Client: A tyrosine sits just one residue from the end of my target, a Pseudomonas fimbrial protein. The target sequence is: GGGIVGGKSINLNLDCGGTAEGLKSVKLQFDPSSGTGIDSKNVSLLKVTGGAEGVGIGLYNSSNTLVNLGANETIDGALVPTTEGETTTYTANLNLRAGYVANGAPIKAGPANGQLPFTLTYE

The starting design is a 69-residue minibinder: QRRRKSRFEIRIALEFAGEEIEELGGDENDEEILAKLAEASFEKLDPQNKEIQAEMQEEIKRAAEAAEE

Modelled complex:
């Protein structure tokens, strides 16, 4: 099974100021190995700890596509300029959804905690 | 003017505190278990989203200050 059931949106509205001048985009680059790691059965999922089995945490981008954490897929956002007078500033919106996803193994209820470090990168 | 391809890197961790999921009776199918996970999921994420937003904003400010020096 692959679909997300329920879940929560994570919406980041970033004021990048003028520091982003000359750059085109921002990216969220995930580092699951520094957190709870990759699910043992599905490389796209973040591993959970605490007792639950058969599930991982999936991240979905704004196109409702599962981010492949094991393949180092990113979530990208465009930098949008706004000019007021002689000042140009930039904003970015990064939207994702997180939820539990069955990984194909038998599911066992229990605590299902995860930690996922990420880096915001400008390019 | 020189085009930049360099990165400013800001490192933050998302923490997913899954609710404890009560033990099911042992004959539940996958849909019932996933529904329980959905009921237990991520109640604390909304406060974390606000904290993450603020932390990212502070790191962006810090990076801008470092670049000016």
């Amino acid at each position: 099974g692959g679909g997300i059931v329920g879940g929560k949106s994570i919406n980041l509205n970033l004021d990048c100021g003028g520091t982003a001048e000359g750059l085109k985009s921002v990216k969220l680059q995930f580092d699951p190995s520094s957190g709870t790691g990759i699910d043992s059965k599905n490389v796209s999922l973040l591993k959970v700890t605490g007792g639950a089995e058969g599930v991982g945490i999936g991240l979905y981008n704004s196109s409702n596509t599962l981010v492949n954490l094991g393949a180092n897929e990113t979530i990208d956002g465009a930098l949008v300029p706004t000019t007021e007078g002689e000042t140009t500033t930039y904003t970015a919106n990064l939207n994702l959804r997180a939820g539990y996803v069955a990984n194909g193994a038998p599911i066992k209820a229990g605590p299902a905690n995860g930690q996922l470090p990420f880096t915001l990168t400008y390019e | 003017q020189r085009r930049r391809k360099s990165r400013f890197e800001i490192r933050i961790a998302l923490e997913f505190a899954g609710e404890e999921i009560e033990e099911l009776g042992g004959d539940e199918n996958d849909e019932e278990i996933l529904a329980k996970l959905a009921e237990a999921s991520f109640e604390k994420l909304d406060p974390q989203n606000k904290e993450i937003q603020a932390e990212m904003q502070e790191e962006i400010k810090r990076a801008a200050e470092a670049a000016e020096e």

Consultant: Every structure and every effect on binding here is computed, not measured. The starting design, our first working design, has no reliably predicted position on the target.

Client: How should Glu19Met with Leu34Ile rank against it?

Consultant: Level in predicted binding. A binder loop loses a charge and a first-helix side chain changes its branching, but no clear pose emerges.

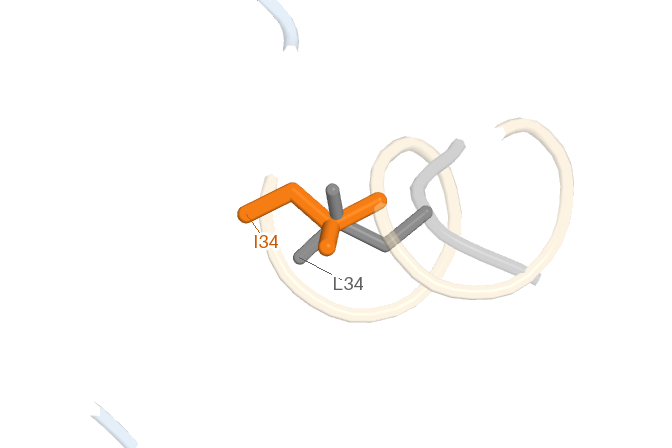
Leu34Ile is shown with the old binder overlaid on the new pose, old side chain gray and new orange; target residues, otherwise blue, are too distant to draw. The close-ups each come from a single predicted structure, whose polar contacts are dashed; the text goes by what most predictions agree on, which may be fewer bonds.

Client: Is Ile10Asp with Ile33Leu expected to keep, gain or lose binding?

Consultant: It likely stays the same. The binder's strand gains an acid and its first helix changes conservatively, with placement still uncertain.

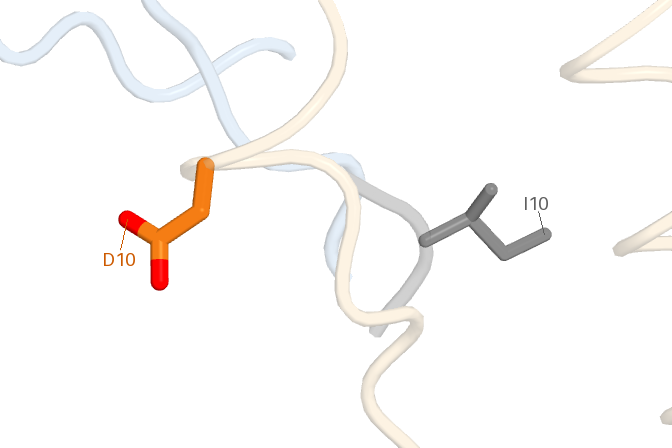
Ile10Asp is shown with the old binder overlaid on the new pose and no target residue nearby.

Client: Rate Glu22Met with Asp30Val.

Consultant: Neutral, most likely. Hydrophobic groups replace acids in the loop and first helix without defining an interface.

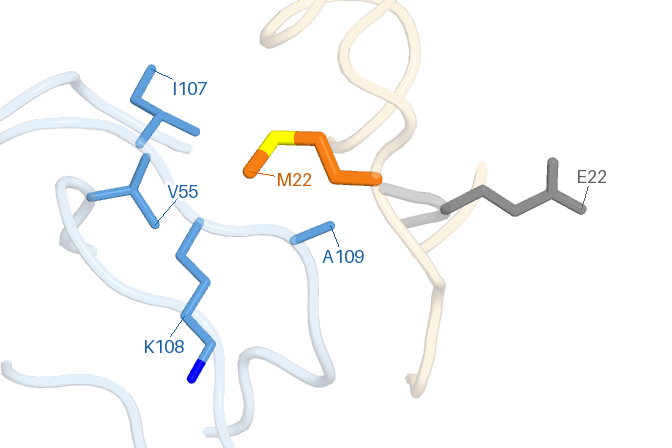
Glu22Met is shown near target Val55, Ile107 and Ala109, with the old binder overlaid on the new pose.

Client: Would Glu15Asn, Ala38Gly and Gln57Asn weaken binding?

Consultant: No, it is predicted to be similar. Side chains shorten in the strand and both helices, and the pose remains unresolved.

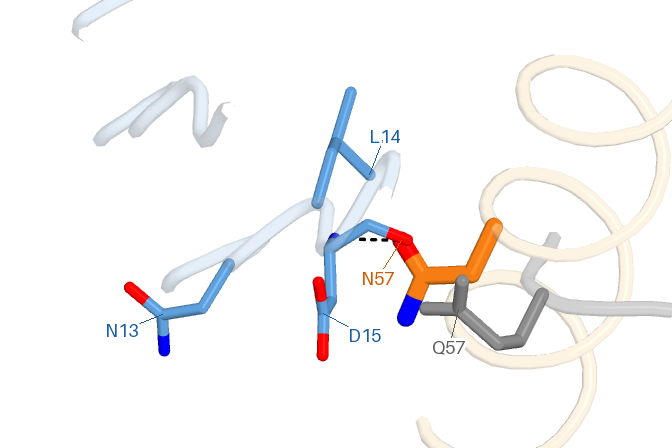
Gln57Asn is shown with target Asn13, Leu14 and Asp15.

Client: Would Glu20Tyr with Leu37Phe bind better or worse?

Consultant: Neither, as modelled. New aromatic rings in the loop and first helix find no dependable partners.

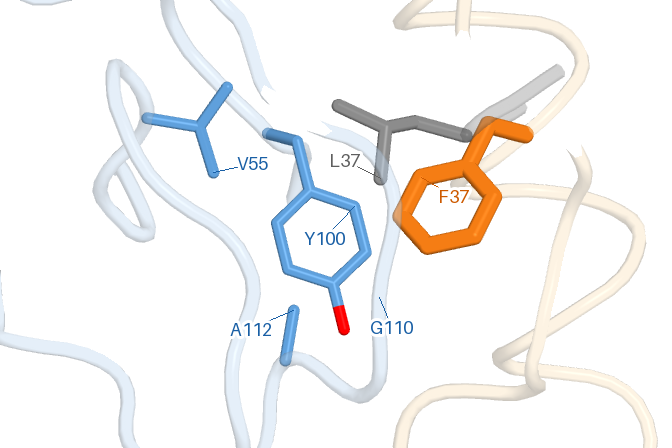
Leu37Phe is shown with target Val55, Tyr100 and Ala112.

Client: Where does Ile10Gln with Asp30Glu rank?

Consultant: Level with the working design, by prediction. A more polar strand and a longer helix acid leave the docking unsettled.

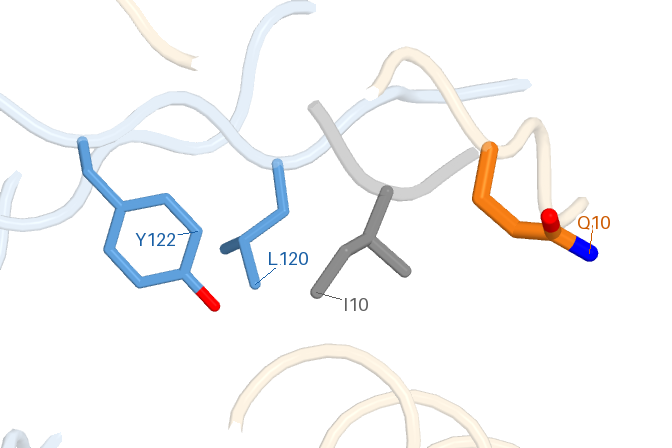
Ile10Gln is shown with target Leu120 and Tyr122.

Client: Does Glu15Asp with Glu22Ala gain or lose binding?

Consultant: Little change is expected. Shortening a strand acid and removing a loop acid produces no trustworthy contacts.

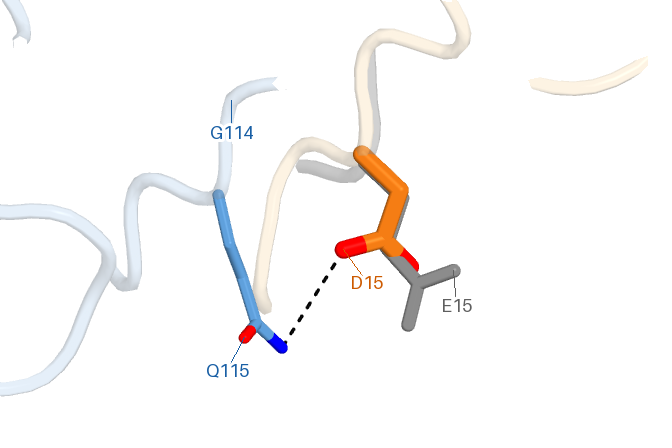
Glu15Asp is shown with target Gly114 and Gln115.

Client: How do you rate Phe8Arg with Gln57Leu?

Consultant: Probably neutral. The strand trades a ring for a positive charge and the second helix grows more hydrophobic, still without a clear pose.

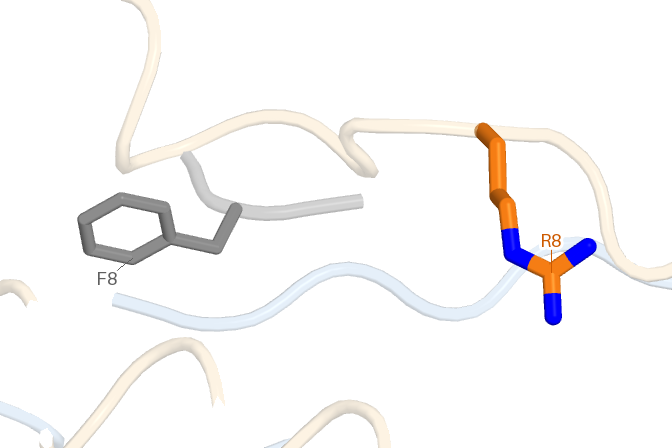
Phe8Arg is shown with the old binder overlaid on the new pose and no target residue nearby.

Client: Would Arg7Gly with Ser41Thr bind less well?

Consultant: No, about as well in the prediction. Removing a charge before the strand and adding a methyl to the first helix leaves placement doubtful.

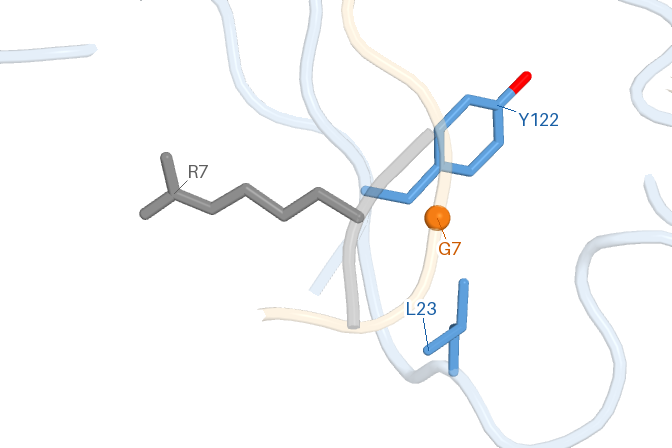
Arg7Gly is shown near target Leu23 and Tyr122, with the old binder overlaid on the new pose.

Client: Is Arg11Thr with Met56Ile better or worse?

Consultant: Computed binding is about the same. The strand and second helix each receive a beta-branched residue, but there is no reliable interface to interpret.

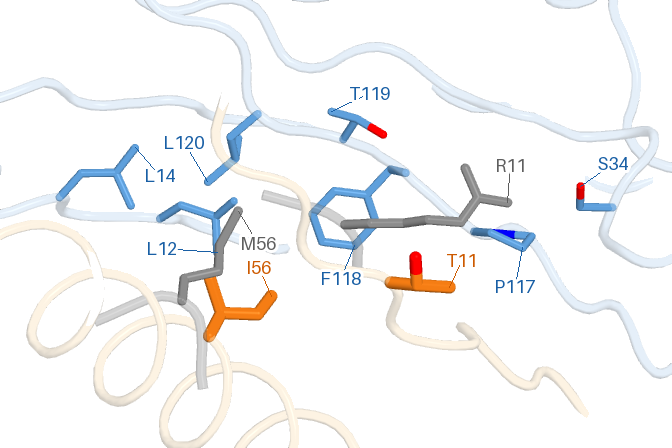
Met56Ile and Arg11Thr are shown with target Leu12, Leu14, Phe118 and Thr119.

Client: How does Ile12Met with Glu22Ile and Phe42Tyr rank?

Consultant: Level, as predicted. These strand, loop and first-helix substitutions settle no pose, so the starting sequence remains the working design.

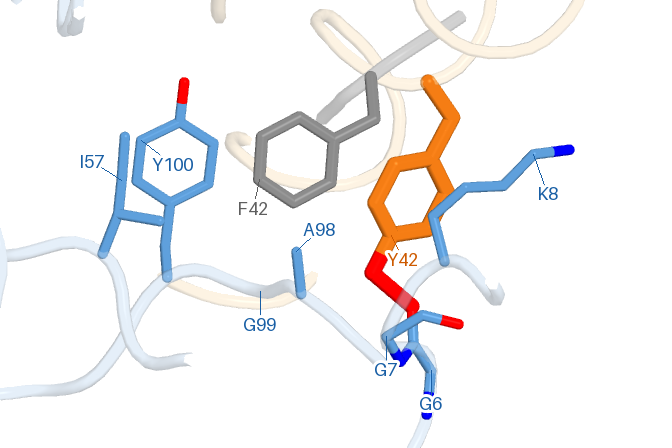
Phe42Tyr is shown with target Lys8, Ile57 and Tyr100.

Client: Should Ile10Asp with Ile12Gln keep, gain or lose binding?

Consultant: It is predicted to gain, and becomes the working design. The previously unplaced binder now pairs its strand with the target's last strand. Binder Asp10 forms a backbone hydrogen bond with target Leu120, and binder Gln12 does so with target Phe118 while also resting against it.

Backbone bonds need no particular side chain, so the cause is uncertain; perhaps removing both isoleucines favors one alignment of the strand. Ile10Asp makes no difference in its earlier pairing, but Ile12Gln is never tried alone, so the pair shares the credit.

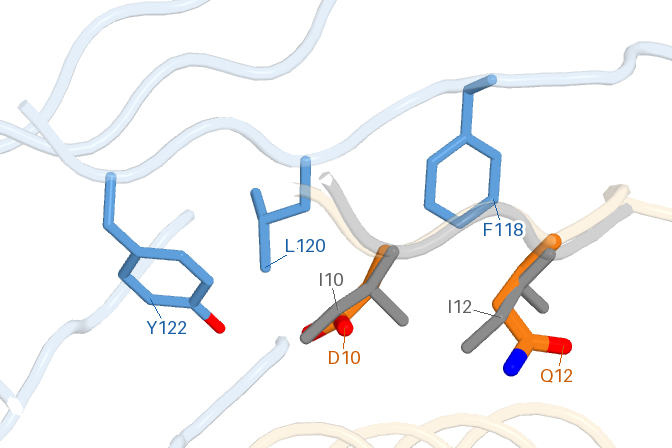
Ile12Gln and Ile10Asp are shown with target Phe118, Leu120 and Tyr122.

Client: Rate the trial combining Glu9Gln, Glu15Asp and Asp30Trp.

Consultant: Harmful, most likely, so it is not kept. In the working design's strand, Glu9 lies against target Thr119 and Thr121, and Glu15 hydrogen-bonds to target Gln115. In its first helix, Asp30 touches target Ile107. The variant loses its defined pose. The shorter aspartate may not reach its partner, or tryptophan may crowd the surface, but no substitution can be singled out.

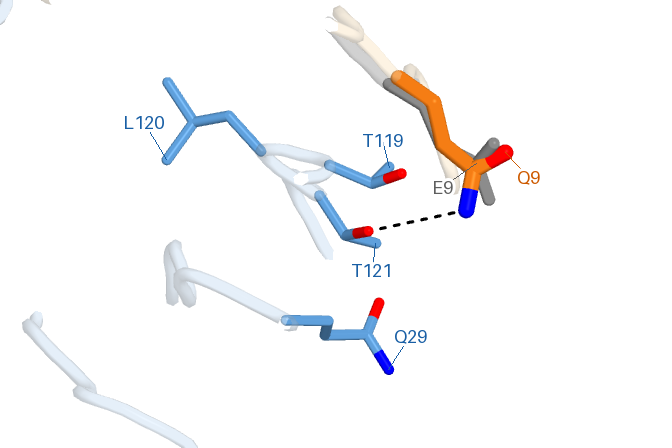
Glu9Gln is shown with target Gln29, Thr119 and Thr121.

Client: Would Gln12Arg with Phe16His bind less well?

Consultant: Yes, less well by prediction, and the working design stands. Both positions lie in the binder's strand: Gln12 pairs with target Phe118, while Phe16 nestles among target Leu46, Ile57 and Ala98 and bonds to the backbone of Gly114. After the substitutions, the binder no longer docks convincingly. Histidine, smaller and more polar, plausibly suits that hydrophobic pocket poorly, though arginine's charge and length could also be responsible.

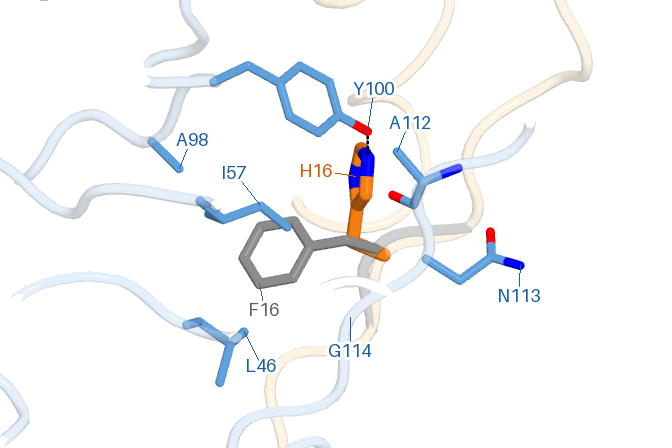
Phe16His is shown with target Leu46, Ile57, Ala98 and Gly114.

Client: Would Glu15Gln with Asn49Met bind better or worse?

Consultant: Better, as modelled, and both carry forward. In the binder's second helix, Asn49 touches only target Ile10, whereas methionine also reaches target Leu12. A flexible, nonpolar chain seems a natural match for those aliphatic residues. In the strand, binder Gln15 stays against target Gln115 but lacks the glutamate's hydrogen bond, and binder Leu14 loses contact with target Ile10. The methionine is the more tempting explanation, although this trial does not isolate it.

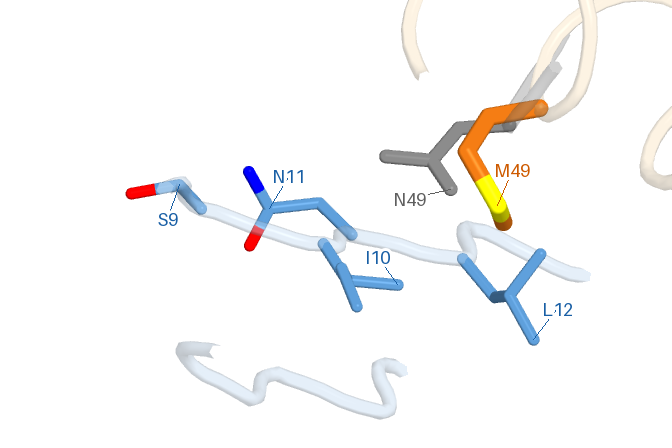
Asn49Met is shown with target Ile10, Asn11 and Leu12.

Client: How should Met56Ile with Glu59Asn rank?

Consultant: Above the working design in predicted binding, so it takes over. Both sit in the second helix. Binder Met56 contacts target Leu12, Phe118 and Leu120; isoleucine keeps both leucines and exchanges Phe118 for target Leu14 and Tyr122. Position 59 has no persistent contact before or after.

Elsewhere, binder Asp10 meets target Tyr122 and binder Gln53 meets target Leu12, while binder Ile52 leaves Phe118. The branched side chain may fit this hydrophobic surface better. Since Met56Ile appears in an earlier neutral trial, any benefit presumably depends on context, such as an already paired strand.

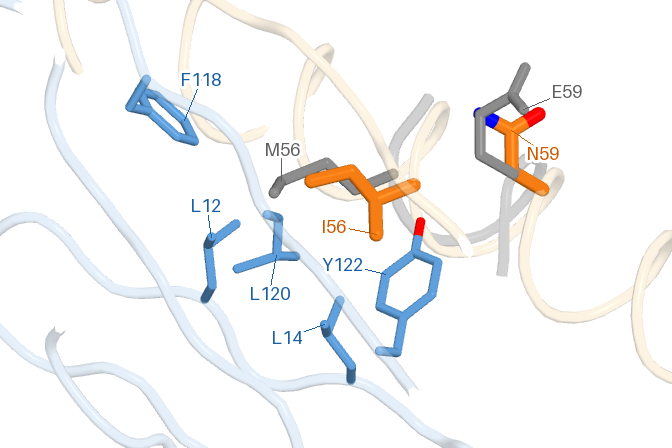
Met56Ile and Glu59Asn are shown with target Leu12, Leu14, Phe118, Leu120 and Tyr122.

Client: Is Ile33Leu with Ala64Ile expected to keep, gain or lose binding?

Consultant: A gain is expected, and both are kept. Binder Ala64, late in the second helix, has no lasting contact, but isoleucine reaches target Cys16, Glu21 and Gly22. First-helix position 33 has no steady partner with either residue. Binder Ile60 gives up target Cys16, and binder Glu68 comes against target Glu21, a potentially repulsive pairing. Extending the helix's packing may outweigh that cost, though an indirect contribution from Leu33 remains possible.

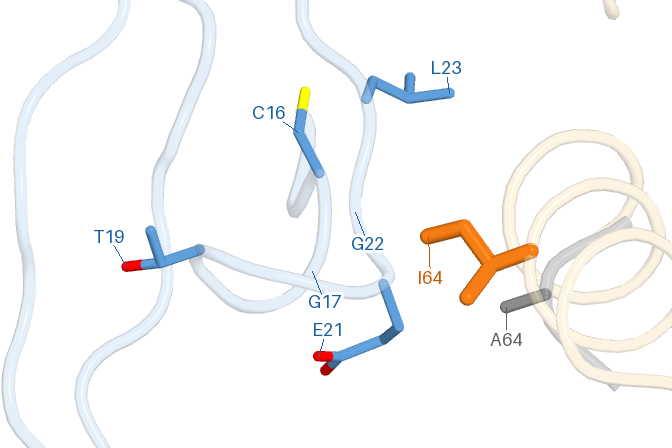
Ala64Ile is shown with target Cys16, Glu21, Gly22 and Leu23.

Client: Rate Ile21Pro, Ile60Leu and Ala67Met together.

Consultant: Beneficial, the predictions say, and all carry forward. Near the second helix's end, binder Ala67 has no stable partner, while methionine reaches target Gly22, Leu23, Tyr122 and Glu123. Binder Leu60 retains isoleucine's partners, target Leu14, Leu23 and Tyr122.

In the loop, binder Ile21 touches target Ala52, Tyr100 and Ala112 and makes a backbone hydrogen bond with Gly110. Proline, which has no amide hydrogen, merely rests against Gly110. Elsewhere, binder Leu14, Asp30 and Glu31 gain contacts, while Leu34, Ala38 and Phe42 lose some. Methionine's reach may compensate for the losses, but the three effects cannot be separated.

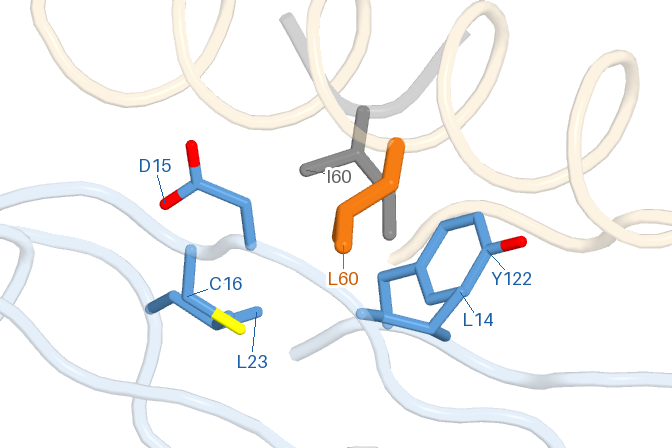
Ile60Leu is shown with target Leu14, Leu23 and Tyr122.

Client: Which design is best overall?

Consultant: That last one, with a confidently modelled interface and far better predicted binding than the start: QRRRKSRFEDRQALQFAGEEPEELGGDENDEELLAKLAEASFEKLDPQMKEIQAEIQENLKRAIEAMEE

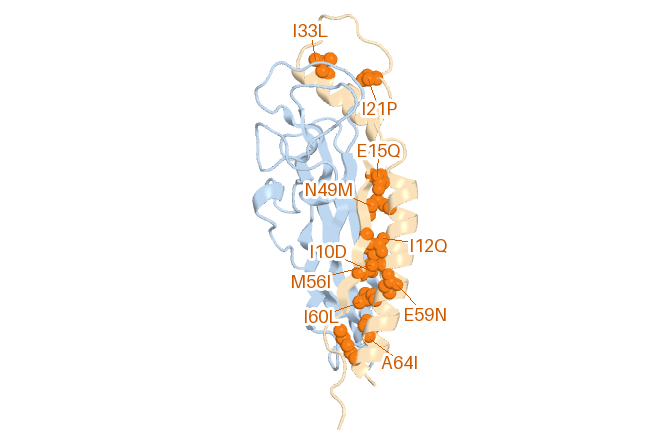
The final complex is shown with the target pale blue, the binder pale orange and side chains that differ from the start as orange spheres.

Client: What does this target want from a binder?

Consultant: The predictions favor a strand that pairs with the target's last strand. Binder Phe8, Asp10, Gln12, Leu14 and Phe16 make backbone hydrogen bonds to target Tyr122, Leu120, Phe118, Leu116 and Gly114, respectively. Polar aspartate and glutamine work together at 10 and 12, with Asp10 also hydrogen-bonding to Tyr122, while hydrophobic side chains supply the packing at 8, 14 and 16.

They also favor a helix alongside with a long nonpolar face. Binder Met49, Ile56, Leu60, Ile64 and Met67 cover the target from Ile10 and Leu12 to Leu23 and Tyr122. In the other helix, binder Leu34, Leu37 and Phe42 gather around target Tyr100. Binder Arg7, Arg11 and Asp46 add salt bridges to target Glu123, Asp31 and Lys8, though their individual worth is untested.

The combinations to avoid, by prediction, are arginine at 12 with histidine at 16, and glutamine at 9 with aspartate at 15 and tryptophan at 30. Added hydrophobic bulk accompanies predicted gains here only once the strand is paired.